# Tuning an antibody Fv against a DinB superfamily protein

The target is a DinB superfamily protein from Bacteroidota: MKRPALERLAQILHQVPAQLSAFSSEEWNTPYGPGKWNKKQVIGHLIDSAVNNHQRFVRIQFEDTPVIRYAQEEWNQYSYHRLQNERLLLQTWIAHNTFLLALLQQIPEAALERTGIGGEGKPFTLAYIVDDYVDHMEHHLKQIL

The starting Fv, with its heavy chain (HC) and light chain (LC) each numbered sequentially: VH: EVQLVESGGGLVQPGKSLKLSCEASGFTFNIAAMHWVRQAPGRGLESVAYISPFGEKSKYADAVKGRFTVSRDNAKNLLFLQMNILKSEDTAMYYCARRHNNRDYWGQGTMVTVSS VL: DIQMTQSPSSLPASLGDRVTINCQASQDINNYVNWYQQKPGKAPKLLIYYANRLVDGVPSRFSGSGSGRDSSFTISSLESEDIGSYYCQQDYSLPRTFGPGTKLEIK

Predicted starting complex, target first:
Amino acid sequence: MKRPALERLAQILHQVPAQLSAFSSEEWNTPYGPGKWNKKQVIGHLIDSAVNNHQRFVRIQFEDTPVIRYAQEEWNQYSYHRLQNERLLLQTWIAHNTFLLALLQQIPEAALERTGIGGEGKPFTLAYIVDDYVDHMEHHLKQIL
Amino acid sequence: EVQLVESGGGLVQPGKSLKLSCEASGFTFNIAAMHWVRQAPGRGLESVAYISPFGEKSKYADAVKGRFTVSRDNAKNLLFLQMNILKSEDTAMYYCARRHNNRDYWGQGTMVTVSS
Amino acid sequence: DIQMTQSPSSLPASLGDRVTINCQASQDINNYVNWYQQKPGKAPKLLIYYANRLVDGVPSRFSGSGSGRDSSFTISSLESEDIGSYYCQQDYSLPRTFGPGTKLEIK
């Protein structure tokens, strides 16, 4: 079975770390536009996304349509991403997503039909949540690369 | 209460077509993957077709690939099975089934008899 | 498609007997096996999922085990209402596929 989202995630993990490592500390701390996040806040948001979607990827497989959502802005604010070392943020993002890729590759086809409830009470399949996770990551990476 | 009601069965000649319907109620239809399962008289259960909750993916048993098509209308809570080029070995009770996480529900079935 | 085999095909037993039905998949399906009961003239009913987990309301005399390619289903003490056919089903790939069934009869 082909899973294009996992191929895209693998490509991101192969190529993007070098691009992010090439930025200076000043570039990591400069917002990508007026009123926008800097690279630390963006990568931190992607770490928050990884943590919270890790819950979805696992719990949907055995819980009956679990409700898993999080307050994205509060997570970003109270995780203090702007105060973190950019190398630590990058290492964390790489390591967690490498683990998630391996996990996602093991999920059997039949399990992808299972559902969960995200924000605003909207239901989604596990297949959709995986695709959306990678789409969301690509969206944010385009803003900072 | 979850209910699944199949319809559209009947007697049909070999080589002809028939379309089965399943009306669903008592649950949110568009988050449920749906299945067609058949059982020939005096025989075991055989999976026929699968369709994903939003209708974007379908899978078929080898015996029916290229002849049967599963589809759904999420606005009307309807599941369909279009059966083309029917053969005598397609004679069976056809069940509409929902697998929702670790629970499943079945209709009472609709009988399809393929005979000259 | 993953092929499922099941033994025995017919199983005469006495009330109170311990009954075991075996199932084998054509490939490794981990613990992704379900067990269904079908009483005459009725739609099938899911009893066990993920090899060994009982559906709510299913009596504790029913149990399952297995991993990899092999699984089994056990009734610890047969009761008259347990008459019917039993099917394993792989829950690993789509379409899900059933074993050929075991007809359980009282001697």

All structures and binding outcomes here are computed rather than measured.

## 1. LC Y92I/L94W

The starting design is the first template. In CDR-L3, LC Tyr92 rests against target Pro108 and LC Leu94 against target Glu109 and Ala110, and both make backbone hydrogen bonds to this stretch. Summed up briefly, the prediction for Y92I/L94W is much worse. The variant finds no reliable docking position, perhaps because the bulky tryptophan or the branched isoleucine disturbs a close backbone fit.

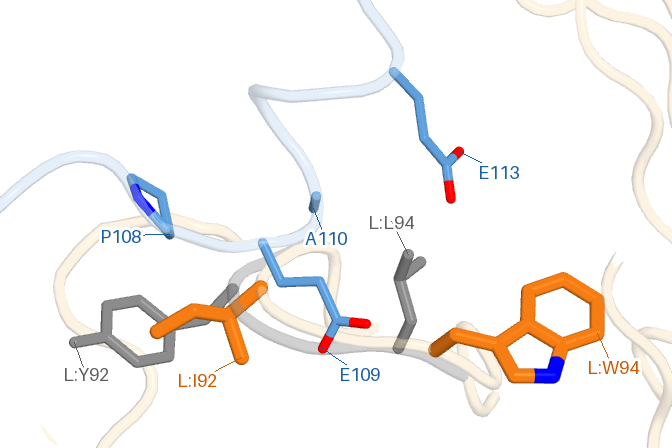
LC Y92I/L94W beside target Pro108, Glu109, Ala110 and Glu113, with old side chains gray, new ones orange and target residues blue. Only one of the repeated predictions is pictured each time, with dashes for its possible hydrogen bonds; the text follows the consensus of the predictions, so the two can differ.

## 2. HC P53V/F54L with LC R96Y

In CDR-H2, HC Pro53 grazes target Glu113 and Thr125, and HC Phe54 grazes the same threonine. LC Arg96 forms a salt bridge with target Glu113. Against the target, this form is predicted to perform far worse than the template. Its placement is uncertain. Tyrosine cannot supply arginine's charge, a plausible cause, though the HC replacements may contribute.

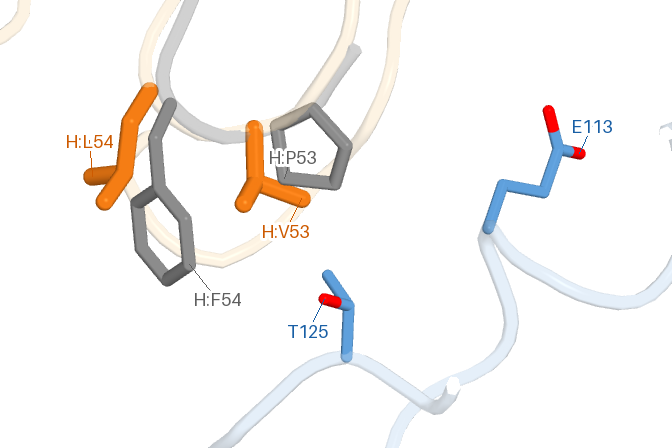
HC P53V/F54L overlaid on the template's pose, near target Glu113 and Thr125.

## 3. HC I31T

HC Ile31, in CDR-H1, lies against target Pro123. Engineered into the template, I31T roughly preserves predicted binding, and the template stays. Threonine keeps the proline contact, suggesting that a smaller branched side chain suffices here, even a polar one.

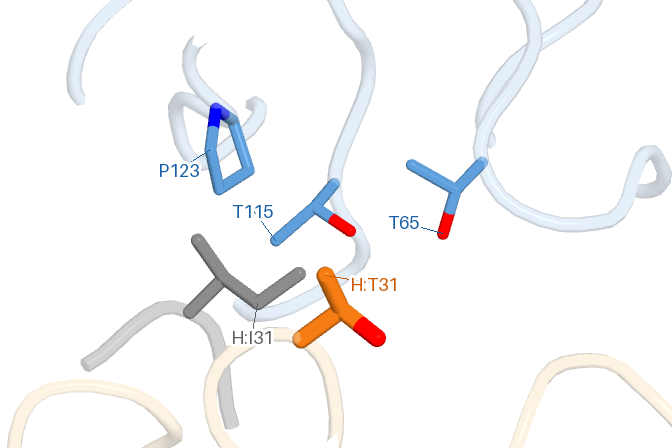
HC I31T near target Thr65, Thr115 and Pro123.

## 4. LC D91Q/Y92P/S93R

LC Asp91 brushes target Ala110, and LC Ser93 brushes target Glu109 and Ala110. Between them, LC Tyr92 bonds to the backbone of both target residues. With D91Q/Y92P/S93R, the binder appears in the model to bind far less tightly. No dependable pose emerges. Proline lacks an amide hydrogen and restricts the backbone, so it may disrupt that pairing, but it is not tested alone.

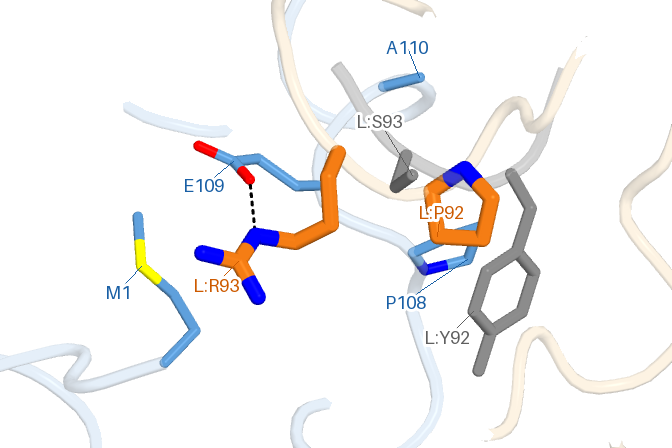
LC Y92P/S93R near target Met1, Pro108, Glu109 and Ala110.

## 5. LC D91T

This trial changes only LC Asp91, with its marginal contact to target Ala110. In a word, the prediction for D91T is worse. The model cannot place the variant with confidence. So faint a contact does not explain the loss; the aspartate may instead help shape CDR-L3.

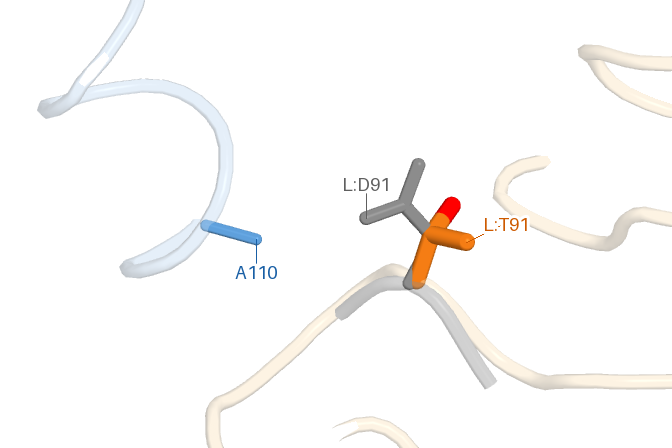
LC D91T beside target Ala110.

## 6. HC F54S/R99E with LC R96Y

HC Phe54 sits at the edge of target Thr125. HC Arg99, in CDR-H3, just reaches target Glu113, the salt-bridge partner of LC Arg96. Against the target, this form performs much worse than the template in the prediction. Its docking is unresolved. Removing two positive charges and adding a negative one near a glutamate is probably unfavorable, and losing the phenyl ring may add to the cost.

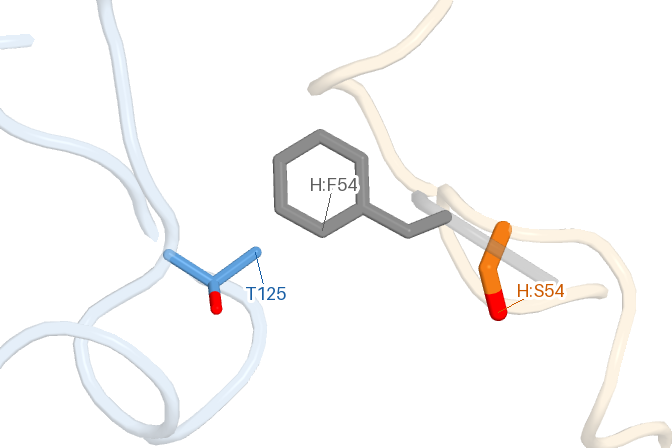
HC F54S beside target Thr125.

## 7. HC N101L with LC L94Y

HC Asn101 hydrogen-bonds to target Asp64, Thr65 and the backbone of Thr115, and leans on target Arg114. LC Leu94 covers target Glu109 and Ala110. Built into the template, the pair greatly loosens predicted binding. No trustworthy complex results. Leucine's side chain cannot make asparagine's hydrogen bonds, and tyrosine may fit poorly at LC 94; either could be responsible.

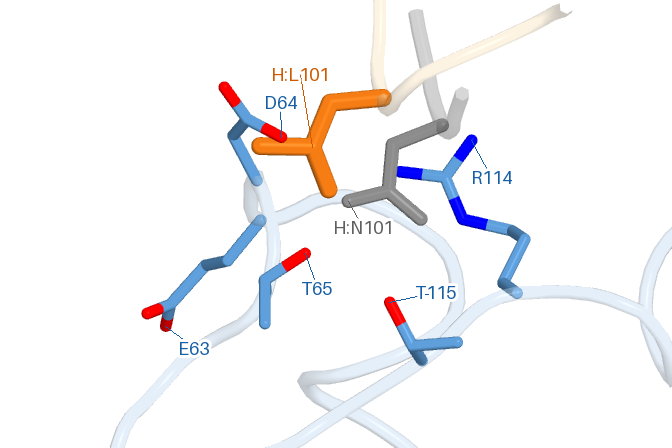
HC N101L overlaid on the template's pose, among target Glu63, Asp64, Thr65, Arg114 and Thr115.

## 8. LC R96H

Here LC Arg96, which pairs with target Glu113, is replaced on its own. With R96H, the binder is expected to bind far less tightly. The model settles on no convincing arrangement. Histidine is shorter and mostly uncharged at neutral pH, so the salt bridge looks important, which also fits both earlier R96Y variants.

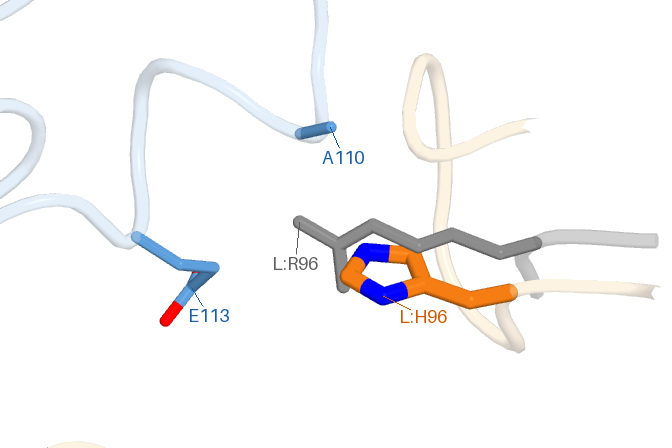
LC R96H near target Ala110 and Glu113.

## 9. HC R99K with LC Y32Q

HC Arg99 skims target Glu113, while LC Tyr32, in CDR-L1, presses on target Pro108. If I had to sum up the prediction for R99K and Y32Q in a word, it'd be neutral, so the template is unchanged. The lysine makes no lasting target contact, and the glutamine only grazes the proline. Neither original contact seems essential.

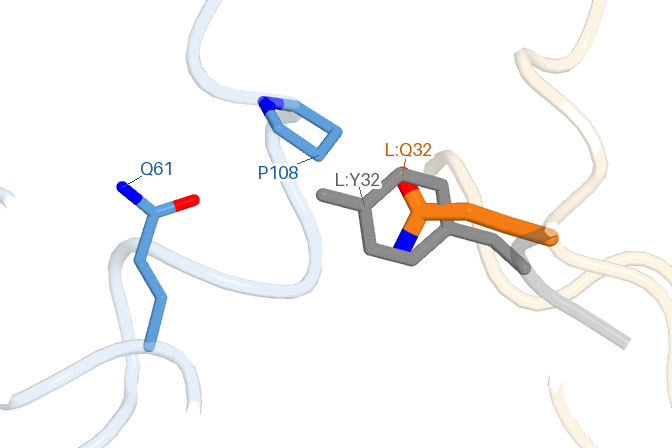
LC Y32Q near target Gln61 and Pro108.

## 10. LC N30R

LC Asn30, in CDR-L1, has no persistent contact with the target. The N30R form is predicted to perform far better than the template, and takes its place. Arginine hydrogen-bonds to both the backbone and the side chain of Gln106, in a target helix. Its length probably lets it span a gap that asparagine cannot.

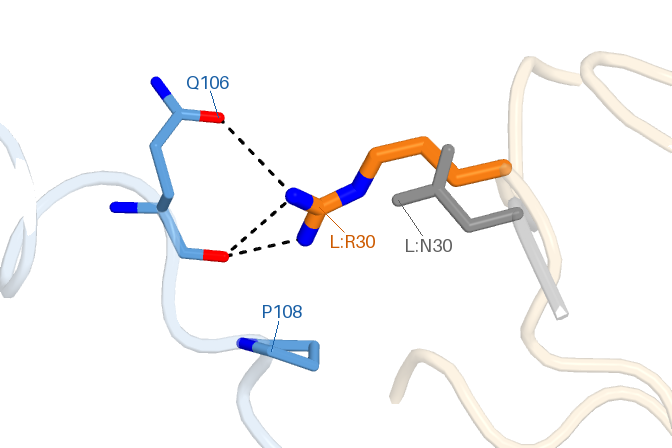
LC N30R near target Gln106 and Pro108.

## 11. HC F54I/K59F

In the new template, HC Phe54 lies on target Pro123, and HC Lys59 forms a salt bridge with target Glu109. Introduced together, F54I/K59F sharply weakens predicted binding. The variant has no well-defined pose. Phenylalanine cannot balance the glutamate's charge, and isoleucine offers the proline no flat ring, so both may cost something.

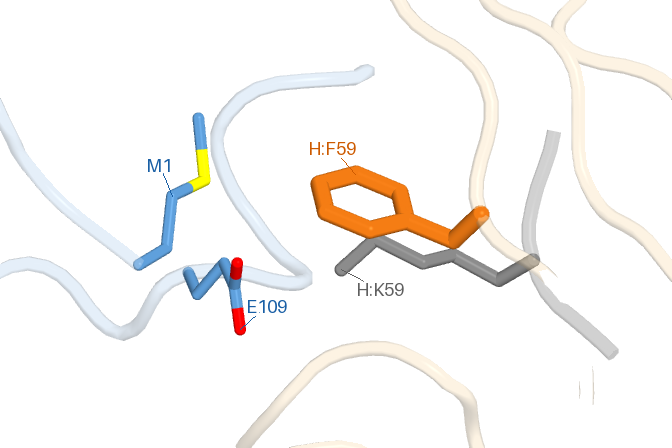
HC K59F near target Met1 and Glu109.

## 12. HC I31V/A32Y

HC Ile31 now touches target Thr65 and Pro123, while HC Ala32 makes no steady contact. With I31V/A32Y, the binder appears in the model to bind more tightly, and this becomes the template.

The valine keeps both contacts and adds packing and a backbone hydrogen bond to target Thr115. The tyrosine lies against target Asp64 and hydrogen-bonds to it. Nearby, HC His100 engages target Arg114, and HC Asn101 gains a bond to the backbone of target Gln61 while losing its packing on target Asp64. A smaller residue may let the loop sit closer as a larger one fills empty space, though their contributions are not separated.

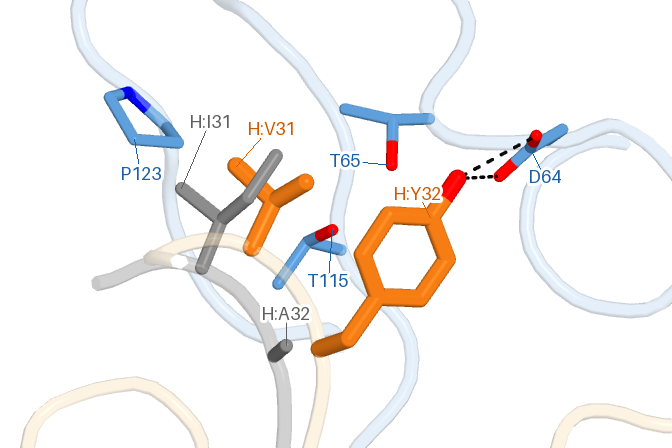
HC I31V/A32Y among target Asp64, Thr65, Thr115 and Pro123.

## 13. HC Y32D with LC L94M/R96Y

HC Tyr32 bonds to target Asp64, and LC Leu94 sits on target Glu109 and Ala110. LC Arg96 holds both target Glu113 and the backbone of target Ala110. In short, the prediction for these three replacements is far worse. No credible docking is found. Aspartate would put like charges together at target Asp64, and the arginine's salt bridge is again forfeited, so the methionine cannot be judged.

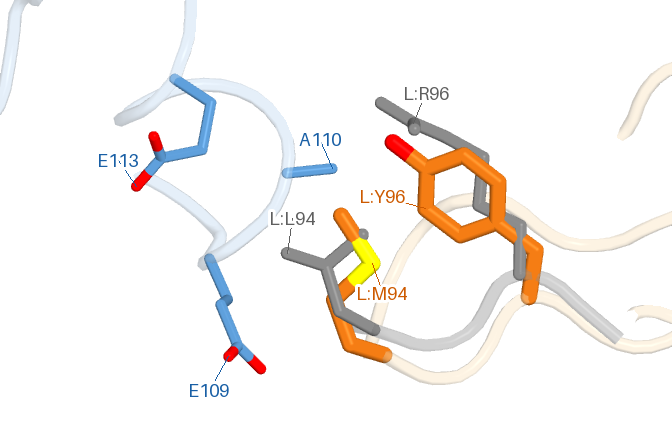
LC L94M/R96Y near target Glu109, Ala110 and Glu113.

## 14. HC N30S/R99L with LC Y92F

HC Asn30 brushes target Pro123, and HC Arg99 brushes target Glu113. LC Tyr92 rests on target Pro108 and bonds backbone to backbone with target Ala110. Against the target, this form is computed to perform far better than the template, and all three replacements carry forward.

The serine makes no steady contact, and the leucine still only skims target Glu113. The phenylalanine keeps the proline contact and pairs with the backbones of both target Glu109 and Ala110, so the tyrosine hydroxyl seems dispensable. HC Phe54 gains packing on target Thr115, while HC Val31, His100 and Asn101 lose contacts with target Thr65, Asp64 and Gln61, respectively. These modest shifts do not readily explain so large a gain, and no single replacement can take the credit.

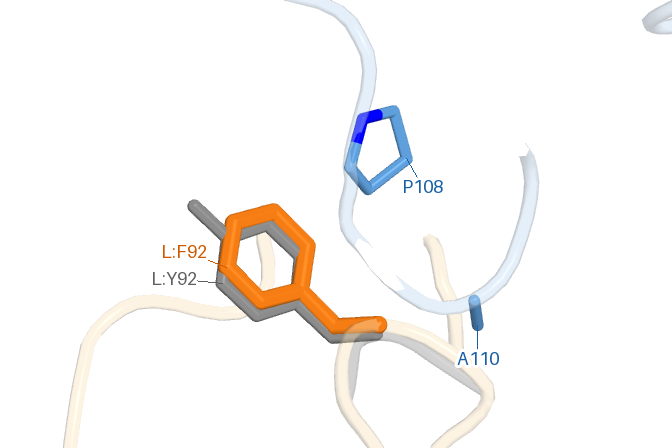
LC Y92F beside target Pro108 and Ala110.

## 15. HC V31I with LC P95L

HC Val31 nestles against target Thr115 and Pro123, with a backbone hydrogen bond to the threonine. LC Pro95 has no stable target contact. Engineered into the template, V31I and P95L loosen predicted binding.

Isoleucine keeps the hydrogen bond and the proline contact but packs on target Thr65 instead of Thr115. The leucine stays clear of the target. HC Arg103 gains a salt bridge to target Asp64, but HC Lys57 and Lys59 lose theirs to target Glu109, and LC Leu94 slips off target Ala110. Removing the proline may reshape CDR-L3, although the isoleucine could also shift the fit.

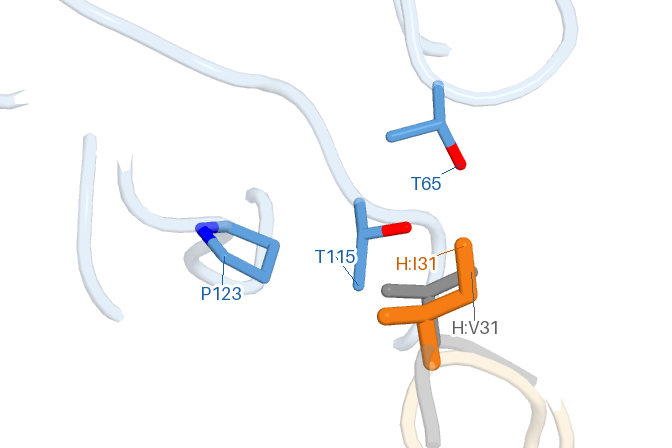
HC V31I near target Thr65, Thr115 and Pro123.

## 16. HC Y50R with LC S93V

HC Tyr50, in CDR-H2, both packs against and hydrogen-bonds to target Glu113. LC Ser93 lightly touches target Glu109 and Ala110. With Y50R and S93V, the binder is predicted to bind much less tightly.

Arginine forms a salt bridge with target Glu113, and valine's contacts remain slight. LC Arg30 regains its bond to the side chain of target Gln106, while HC Lys57 loses its bridge to target Glu109. With LC Arg96 already serving target Glu113, another charge may be worth less than the ring it displaces, though valine could also strain CDR-L3.

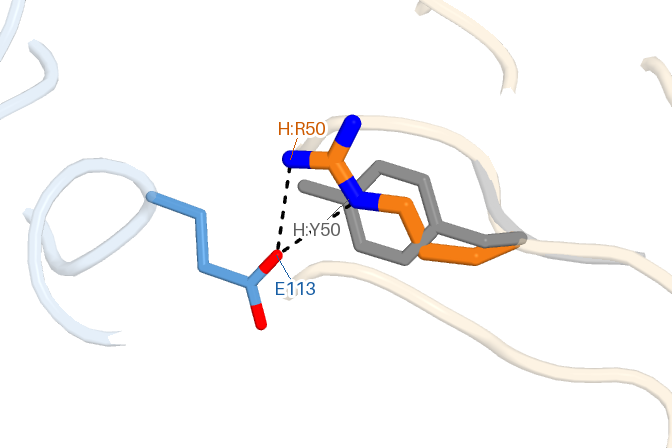
HC Y50R beside target Glu113.

## 17. HC F54W with LC F92I/L94Y

HC Phe54 spreads across the target strand residues Thr115, Pro123, Phe124 and Thr125. LC Phe92 and Leu94 grip the target from Pro108 to Ala110. Put briefly, the prediction for these replacements is much worse.

Tryptophan retains only target Pro123 and Phe124, and HC Val31, Pro53 and Lys57 lose contacts with target Thr115, Glu113 and Glu109, respectively. Isoleucine keeps its predecessor's contacts. Tyrosine adds packing on target Glu113 and a bond to the backbone of target Ala110, and HC Asn101 gains a bond to target Arg114. The larger rings may push neighboring residues out of place, outweighing these additions.

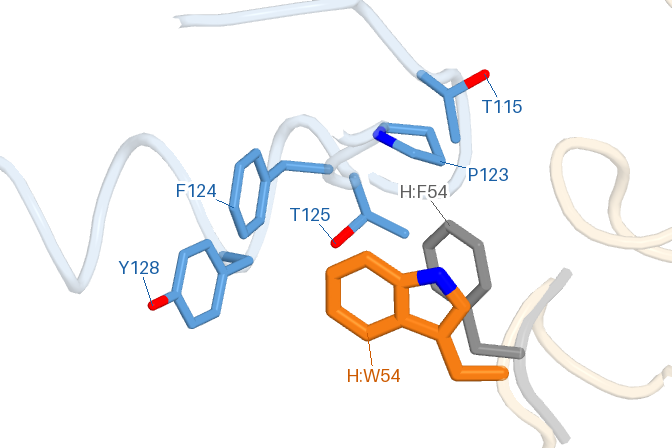
HC F54W near target Thr115, Pro123, Phe124, Thr125 and Tyr128.

## What the predictions favor

The best design comes from trial 14 and carries HC N30S/I31V/A32Y/R99L and LC N30R/Y92F. Its interface is confidently modelled, and it is predicted to bind far better than the starting design.

Its sequence is: VH: EVQLVESGGGLVQPGKSLKLSCEASGFTFSVYAMHWVRQAPGRGLESVAYISPFGEKSKYADAVKGRFTVSRDNAKNLLFLQMNILKSEDTAMYYCARLHNNRDYWGQGTMVTVSS VL: DIQMTQSPSSLPASLGDRVTINCQASQDIRNYVNWYQQKPGKAPKLLIYYANRLVDGVPSRFSGSGSGRDSSFTISSLESEDIGSYYCQQDFSLPRTFGPGTKLEIK

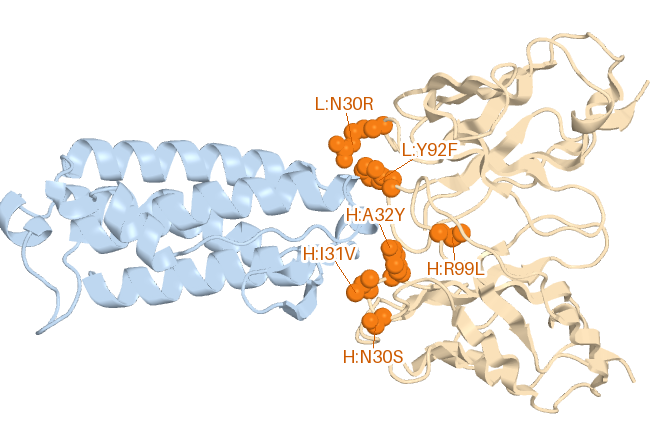
The final complex, with the target pale blue, the binder pale orange and side chains that differ from the start as orange spheres.

The predictions favor well-placed positive charges against the target's glutamates: arginine at LC 96 for Glu113, and lysines at HC 57 and 59 for Glu109. Target Glu113 also takes a tyrosine ring and hydroxyl from HC 50. Arginine at LC 30, reaching target Gln106, is the one gain traced to a single replacement. Target Asp64 suits hydrogen-bonding side chains, here HC Tyr32 and His100.

The favored packing residues are closely sized. Valine at HC 31, proline at HC 53 and phenylalanine at HC 54 cover the target strands around Thr115 and Pro123 to Thr125. Phenylalanine at LC 92 and leucine at LC 94 cover target Pro108 to Ala110, where their backbones also form hydrogen bonds.

The predictions argue against replacing LC Arg96 or LC Asp91, each of which is costly alone. Evidence from combined replacements also cautions against acidic residues facing the target's carboxylates, changing HC Phe54, enlarging LC Leu94, and adding or removing proline in CDR-L3.